Reshaping a nanobody against Na+/H+ antiporter subunit E

The target is bacterial Na+/H+ antiporter subunit E: MSKLIANFLLAGAWAAAIQPFNAANLAVGFALGYIVLWVASPSDRESPYFKKVFKGIGFAFFTLKELVVANIKMAVWTVMPLKRLRPMILAVPIQEDLTDTEITILSSLITLTPGTLTMDVSENRRYLFIHFMHVDDPEEAKRDVAEGFQRRLLEVTR

The starting nanobody, numbered sequentially along its chain, is: QVQLQESGGGLVQAGGSLRLSCAASGTDIKYYYMGWYRQAPGKQREWVAGIGTRGRIHYADFVKGRFTISRDNAKNTVFLQMNSLKPEDTAVYYCNRSLGGPDYPLEPWGKGTQVTVSS

Folding the sequences together gives this model.
Amino acid sequence: MSKLIANFLLAGAWAAAIQPFNAANLAVGFALGYIVLWVASPSDRESPYFKKVFKGIGFAFFTLKELVVANIKMAVWTVMPLKRLRPMILAVPIQEDLTDTEITILSSLITLTPGTLTMDVSENRRYLFIHFMHVDDPEEAKRDVAEGFQRRLLEVTR
Amino acid sequence: QVQLQESGGGLVQAGGSLRLSCAASGTDIKYYYMGWYRQAPGKQREWVAGIGTRGRIHYADFVKGRFTISRDNAKNTVFLQMNSLKPEDTAVYYCNRSLGGPDYPLEPWGKGTQVTVSS
Repeated sequence: MSKLIANFLLAGAWAAAIQPFNAANLAVGFALGYIVLWVASPSDRESPYFKKVFKGIGFAFFTLKELVVANIKMAVWTVMPLKRLRPMILAVPIQEDLTDTEITILSSLITLTPGTLTMDVSENRRYLFIHFMHVDDPEEAKRDVAEGFQRRLLEVTR
Repeated sequence: QVQLQESGGGLVQAGGSLRLSCAASGTDIKYYYMGWYRQAPGKQREWVAGIGTRGRIHYADFVKGRFTISRDNAKNTVFLQMNSLKPEDTAVYYCNRSLGGPDYPLEPWGKGTQVTVSS
């Protein structure tokens, strides 16, 4: 936690020194702060902070890639004849031990992704009921959720 | 490439004990429900025990307190301690990671480890 605060302070200092103070300069400052913290603390390089930040960045890029792919798929589906679309609601298994925060984040990312909508969580919290705009293979769709958003989320939170 | 390697099987007399191990590579098991399954000759593969991402443990009813599942995430390994073995426990034992529980094992499976219990 203290390394996160230090990294944000370094990012703020960088953005204040390099005008204008905007999101791009904060991002650069955060990246430079990460490098500085890693270099300045050689005895503390095994801290989980450095790994979690890297995993978080990977999750952000994965999410961006998924949104781009989903928008391309949506564009393709928009020009398809409606009779070729195969909309489905699937009970997608989730890991049994997800926290309320993890379920909320996962559900929100699925819902914000074009072509999918999280409708409900099962009473025993073992499934998400997800509406898919188009499904070719129901088992592959379930695996994509588990290996994509869920796994990447857990790499950040756990 | 995900690989699961089961070991620790063998021939044992009824009432004996074995400790099975499952070493995973190409995946980090700490993010998955891990389960042990078994398949006797001429029968379908059946779930034996499972352990969740936070260590919550479940056993099939036929286990009746004889087996203990555990995991060591640092070694990327799952264990099944089998005590009070019976001839009907004779099977090939497989471990697997799961999407969310015993009903959703993921490919690939390992080769399994043979457990034979003589009377």

All structures and outcomes here are computed, with no laboratory measurement behind them.

Binding after P102Y is predicted to be stronger. This CDR3 proline only grazes target R126, whereas tyrosine rests against it, as aromatic rings often do with arginine. Binder D103 and Y104 gain hydrogen bonds to target Y127 and E139, and binder R56 gains a salt bridge to target E96, so the benefit may be partly indirect. This mutant becomes the working design.

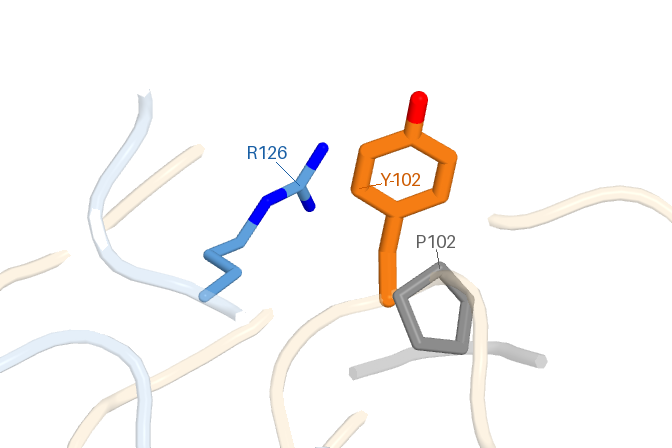
P102Y beside target R126, with the old side chain gray, the new one orange and target residues blue. Throughout, dashed lines are the polar contacts of just the one model drawn; some don't hold up in repeat predictions, and the text doesn't count them.

Taken as a set, Y32R+R54L+Y104R appears to disfavor predicted binding heavily. Binder Y32 normally hydrogen-bonds to target E147, R54 lies against target D97, T99 and R158, and Y104 bonds to target E139 and K142. All three loops change, and the mutant has no reliable placement, so the cause is unresolved.

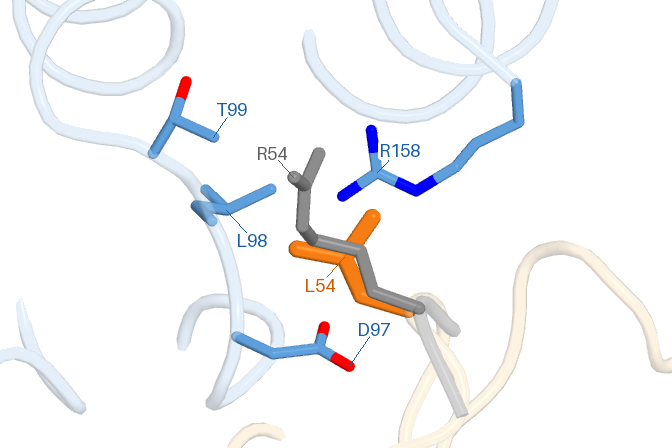
R54L, overlaid on the earlier design's pose, near target D97, T99 and R158.

With G55N+R56K+L99A installed, the nanobody is expected to bind about equally well. Binder position 55 stays marginal, and K56 loses the salt bridge to target E96. Alanine at 99 gives up target R143 and A146 but still touches P93 and bonds to Q95 through the backbone. Neither the bridge nor the leucine's bulk seems essential, and the working design stays.

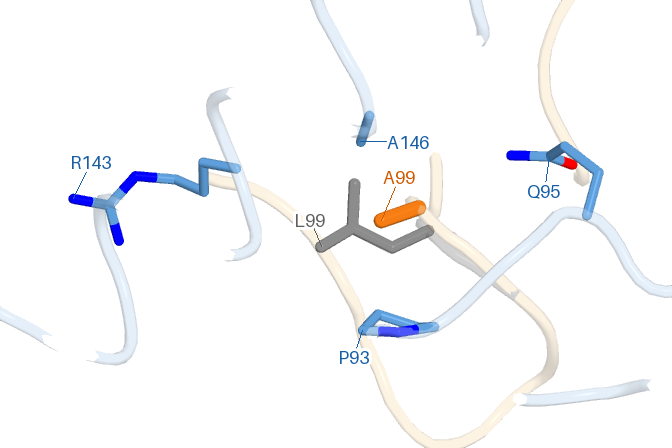
L99A among target P93, Q95, R143 and A146.

Against the target, Y33W+G52A+L99N is predicted to bind worse than the working design. Binder W33 adds a hydrogen bond to target E96, and A52 presses on that residue, while binder R56 loses its bridge to it. N99 leaves target P93 and R143. Crowding at E96 or a poorly suited amide could be responsible.

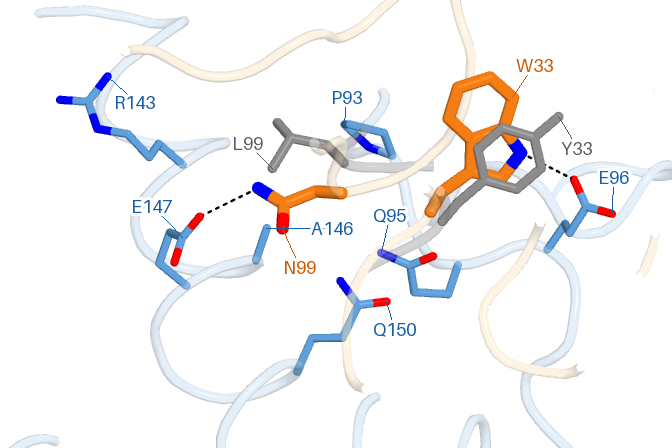
L99N and Y33W with target P93, Q95, E96 and A146.

Binding after L99I+G100R+Y102V is computed to be much weaker, and no dependable complex emerges. The ring against target R126 is gone, and a large side chain replaces the glycine skirting target residues 93 to 96. Isoleucine and valine also branch close to the backbone, which might restrict CDR3's shape.

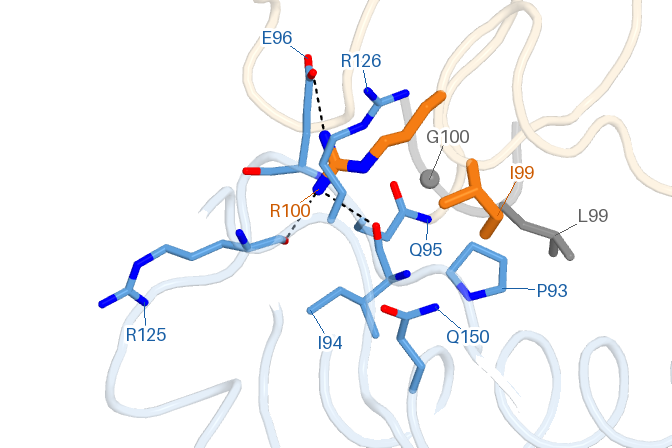
L99I and G100R near target P93, I94, Q95 and E96.

On its own, L99Y appears neutral for predicted binding and is not kept. Tyrosine preserves the leucine's contacts with target P93, Q95, R143 and A146 and adds a hydrogen bond to E147. Meanwhile binder R54 slips off target T99, and Y104 loses its bond to target K142, possibly offsetting the gain.

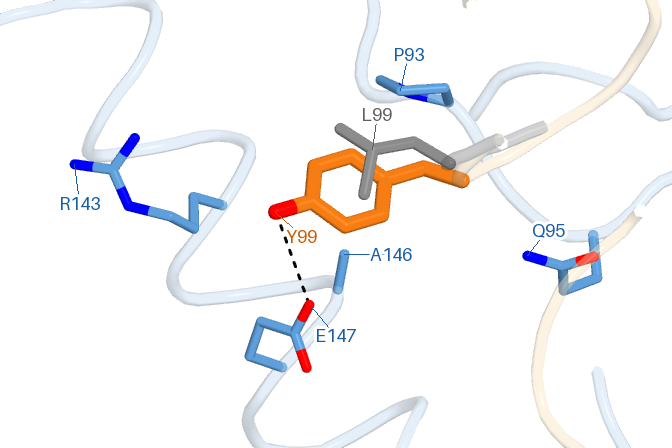
L99Y with target P93, Q95, R143, A146 and E147.

With G52S+L99Y+L106T installed, the nanobody is predicted to be a superior binder. Where glycine hardly reached the target, serine nestles against target E96 and D97, its hydroxyl well suited to the hydrogen bond it makes with D97. Binder Y99 again reaches target E147, while position 106 has no lasting contact before or after. Binder R54 gains a salt bridge to target E102 and another bond to D97, and G100 pairs backbones with target E96. Since L99Y alone was neutral, the other replacements probably contribute, but their shares are unknown. All three enter the working design.

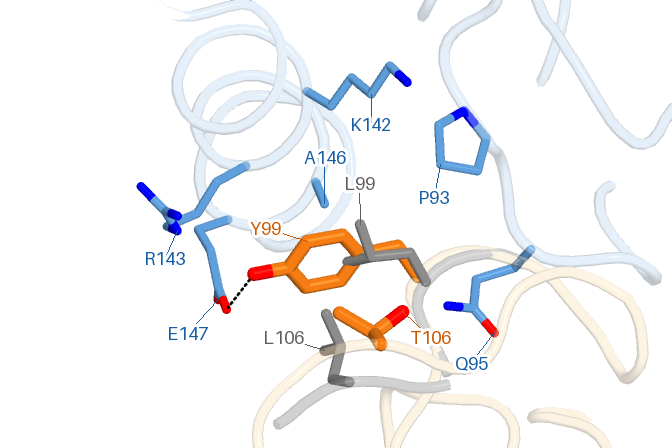
L99Y and L106T, with target P93, R143, A146 and E147.

Against the target, Y99E is expected to fare far worse than the working design. Glutamate loses target P93 and puts a negative charge beside target E147, where tyrosine offered a hydrogen bond. Binder G100 also loses its backbone pairing. Because leucine and tyrosine both serve here, charge repulsion is a plausible cause.

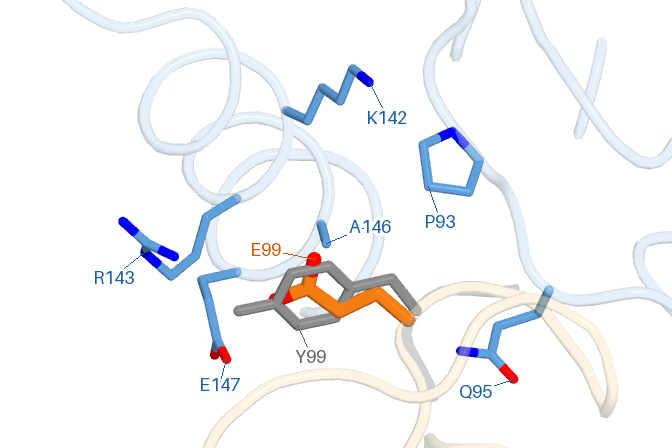
Y99E near target P93, R143 and E147.

Binding after Y31F is predicted to be about the same. Either ring in this CDR1 position lies against target R151, L154, E155 and R158, so the hydroxyl seems dispensable. The working design retains tyrosine.

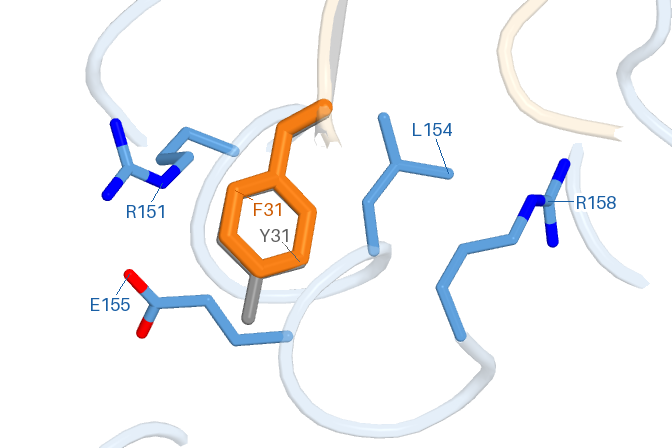
Y31F against target R151, L154, E155 and R158.

Taken together, Y31N+S98K+G101S appears to undermine predicted binding severely, leaving no credible pose. It removes the ring that phenylalanine preserved, lengthens binder residue 98, which bonds to target Q95 through the backbone, and replaces a flexible glycine near target E96. Any of these could matter.

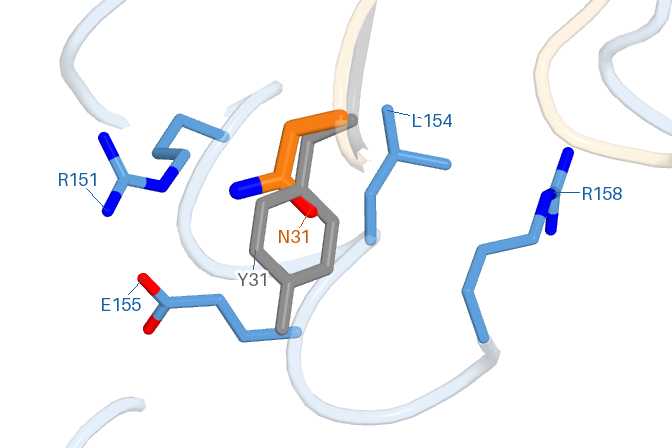
Y31N, superimposed on the earlier design's pose, beside target R151, L154, E155 and R158.

With R54L+R97Y+D103N installed, the nanobody is expected to be a far inferior binder. Three salt bridges vanish: binder R54 to target E102, binder R97 to target E147, and binder D103 to target R126. Leucine still touches target D97 and R158, but the other two replacements scarcely reach the target. The result suggests that these charge pairs matter collectively.

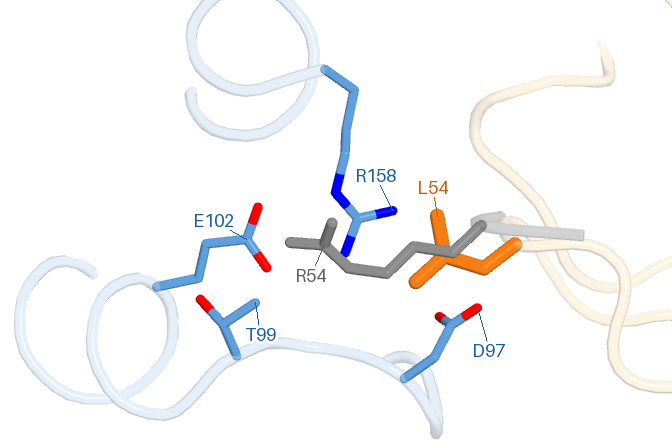
R54L among target D97, T99, E102 and R158.

Against the target, T53Y+D103E+Y104V is predicted to fall far below the working design. Binder Y53 adds contact with target L154, but binder E103 loses the links to target R126 and Y127 despite keeping its charge. V104 largely withdraws from target P93 and Y127 and cannot bond to E139. Side-chain length may matter as much as charge here.

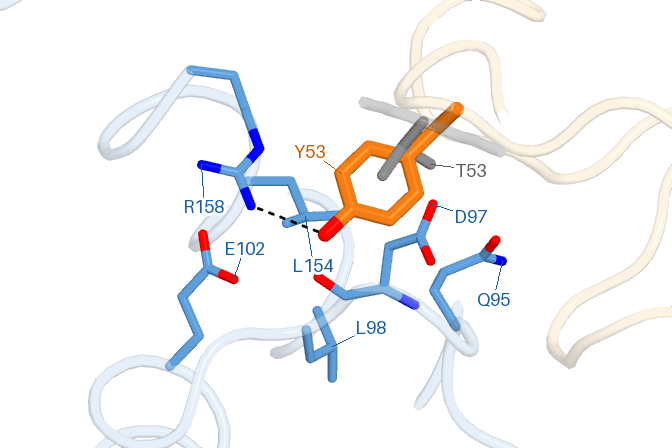
T53Y with target Q95, D97, L154 and R158.

Binding after Y32H+R54N+G100L is computed to be much weaker, with no trustworthy placement. The replacements shorten the binder's hydrogen-bond partner for target E147, remove the charge facing target E102, and add bulk where its backbone meets target E96. Their effects cannot be separated.

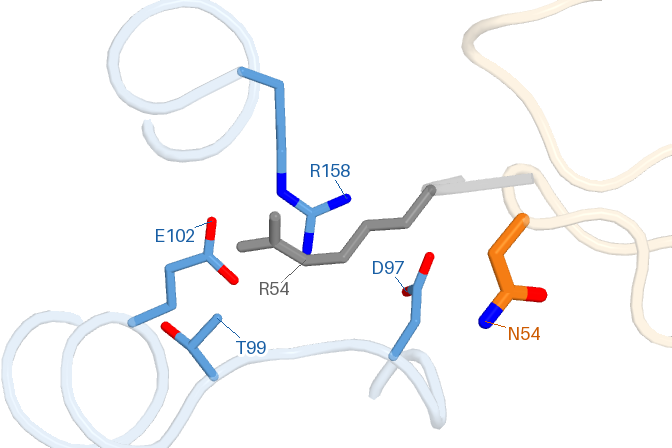
R54N near target D97, T99, E102 and R158.

As a group, Y33V+Y102I+D103L appears strongly unfavorable for predicted binding, and again the pose is uncertain. Aliphatic side chains replace the rings against target E96 and R126 and the aspartate linking target R126 and Y127. Such polar partners probably gain little from purely hydrophobic neighbors.

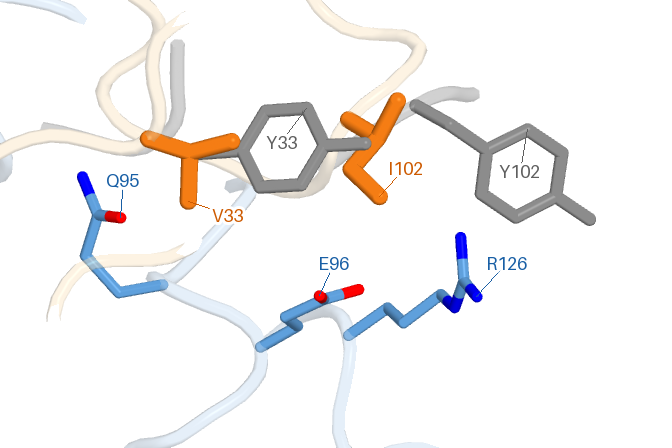
Y33V and Y102I with target Q95, E96 and R126.

With S52G+Y99L+Y102D installed, the nanobody is predicted to be a roughly equivalent binder. The two reversions surrender hydrogen bonds to target D97 and E147, and binder G100 loses its backbone pairing. Binder D102, however, forms a salt bridge with target R126, which may compensate. The working design is unchanged.

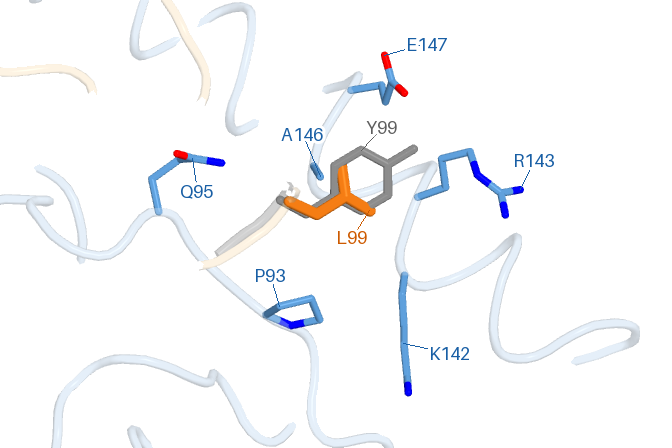
Y99L near target Q95, R143, A146 and E147.

Against the target, Y104W is expected to do far worse than the working design. Tryptophan still covers target P93 and Y127 and adds K142, but loses the hydrogen bond to E139. Binder G100's pairing also goes, although the previous mutant tolerated that. Tyrosine's hydroxyl or its smaller ring therefore seems important.

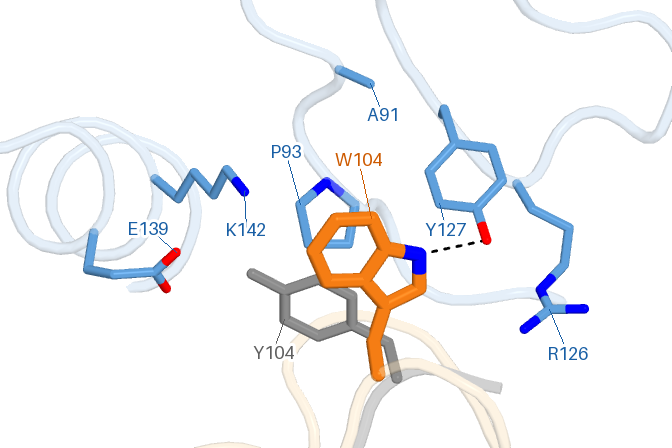
Y104W among target P93, Y127, E139 and K142.

Binding after S98Y is predicted to be much weaker. The backbone bond to target Q95 survives, but the ring finds no target partner. Binder Y32 loses target E147, Y33 leaves target E96, and R54 drops a bond to target D97, while Y99 and Y104 gain contacts. The added bulk may displace neighboring loops.

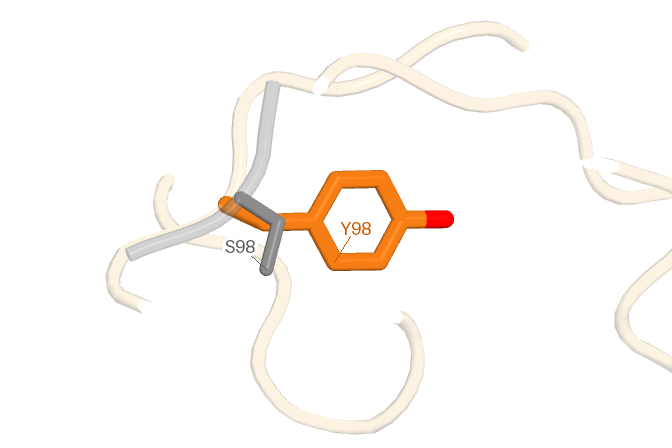
S98Y, with no target residue close enough to be drawn.

The best design overall carries G52S+L99Y+P102Y+L106T. It is predicted to bind far better than the starting nanobody, though its modelled interface is only moderately certain.

Its sequence is: QVQLQESGGGLVQAGGSLRLSCAASGTDIKYYYMGWYRQAPGKQREWVAGISTRGRIHYADFVKGRFTISRDNAKNTVFLQMNSLKPEDTAVYYCNRSYGGYDYPTEPWGKGTQVTVSS

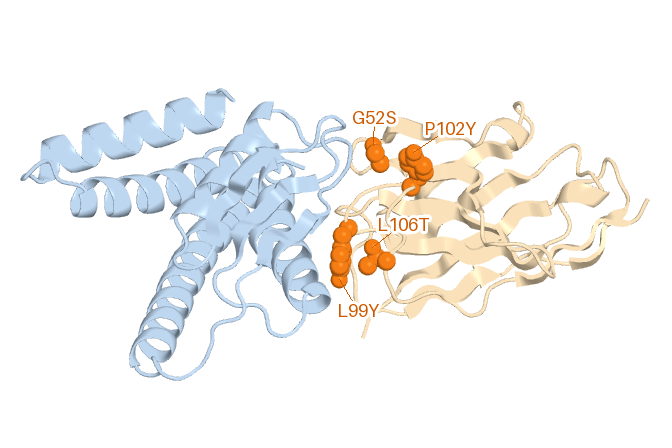
The final complex, with the target pale blue, the binder pale orange and the changed side chains as orange spheres.

The predictions favor a binder that follows the target's Q95 to D97 loop with backbone hydrogen bonds from positions 33, 53, 54 and 98 to 100. A small residue suits binder position 98, and serine at 52 can bond to target D97. Position 99 accepts leucine or tyrosine, and alanine in one combination, but disfavors a negative charge beside target E147.

Around that center, the predictions favor an aromatic ring at binder position 31 against target R151, L154, E155 and R158, and tyrosine at 104 reaching target E139. At binder position 102, tyrosine or possibly aspartate suits target R126. Evidence from combined replacements supports keeping binder Y32 and R97 facing target E147, R54 facing target E102, and D103 facing target R126. Avoid bulk at binder position 98, tryptophan at 104, and stripping several charge pairs at once.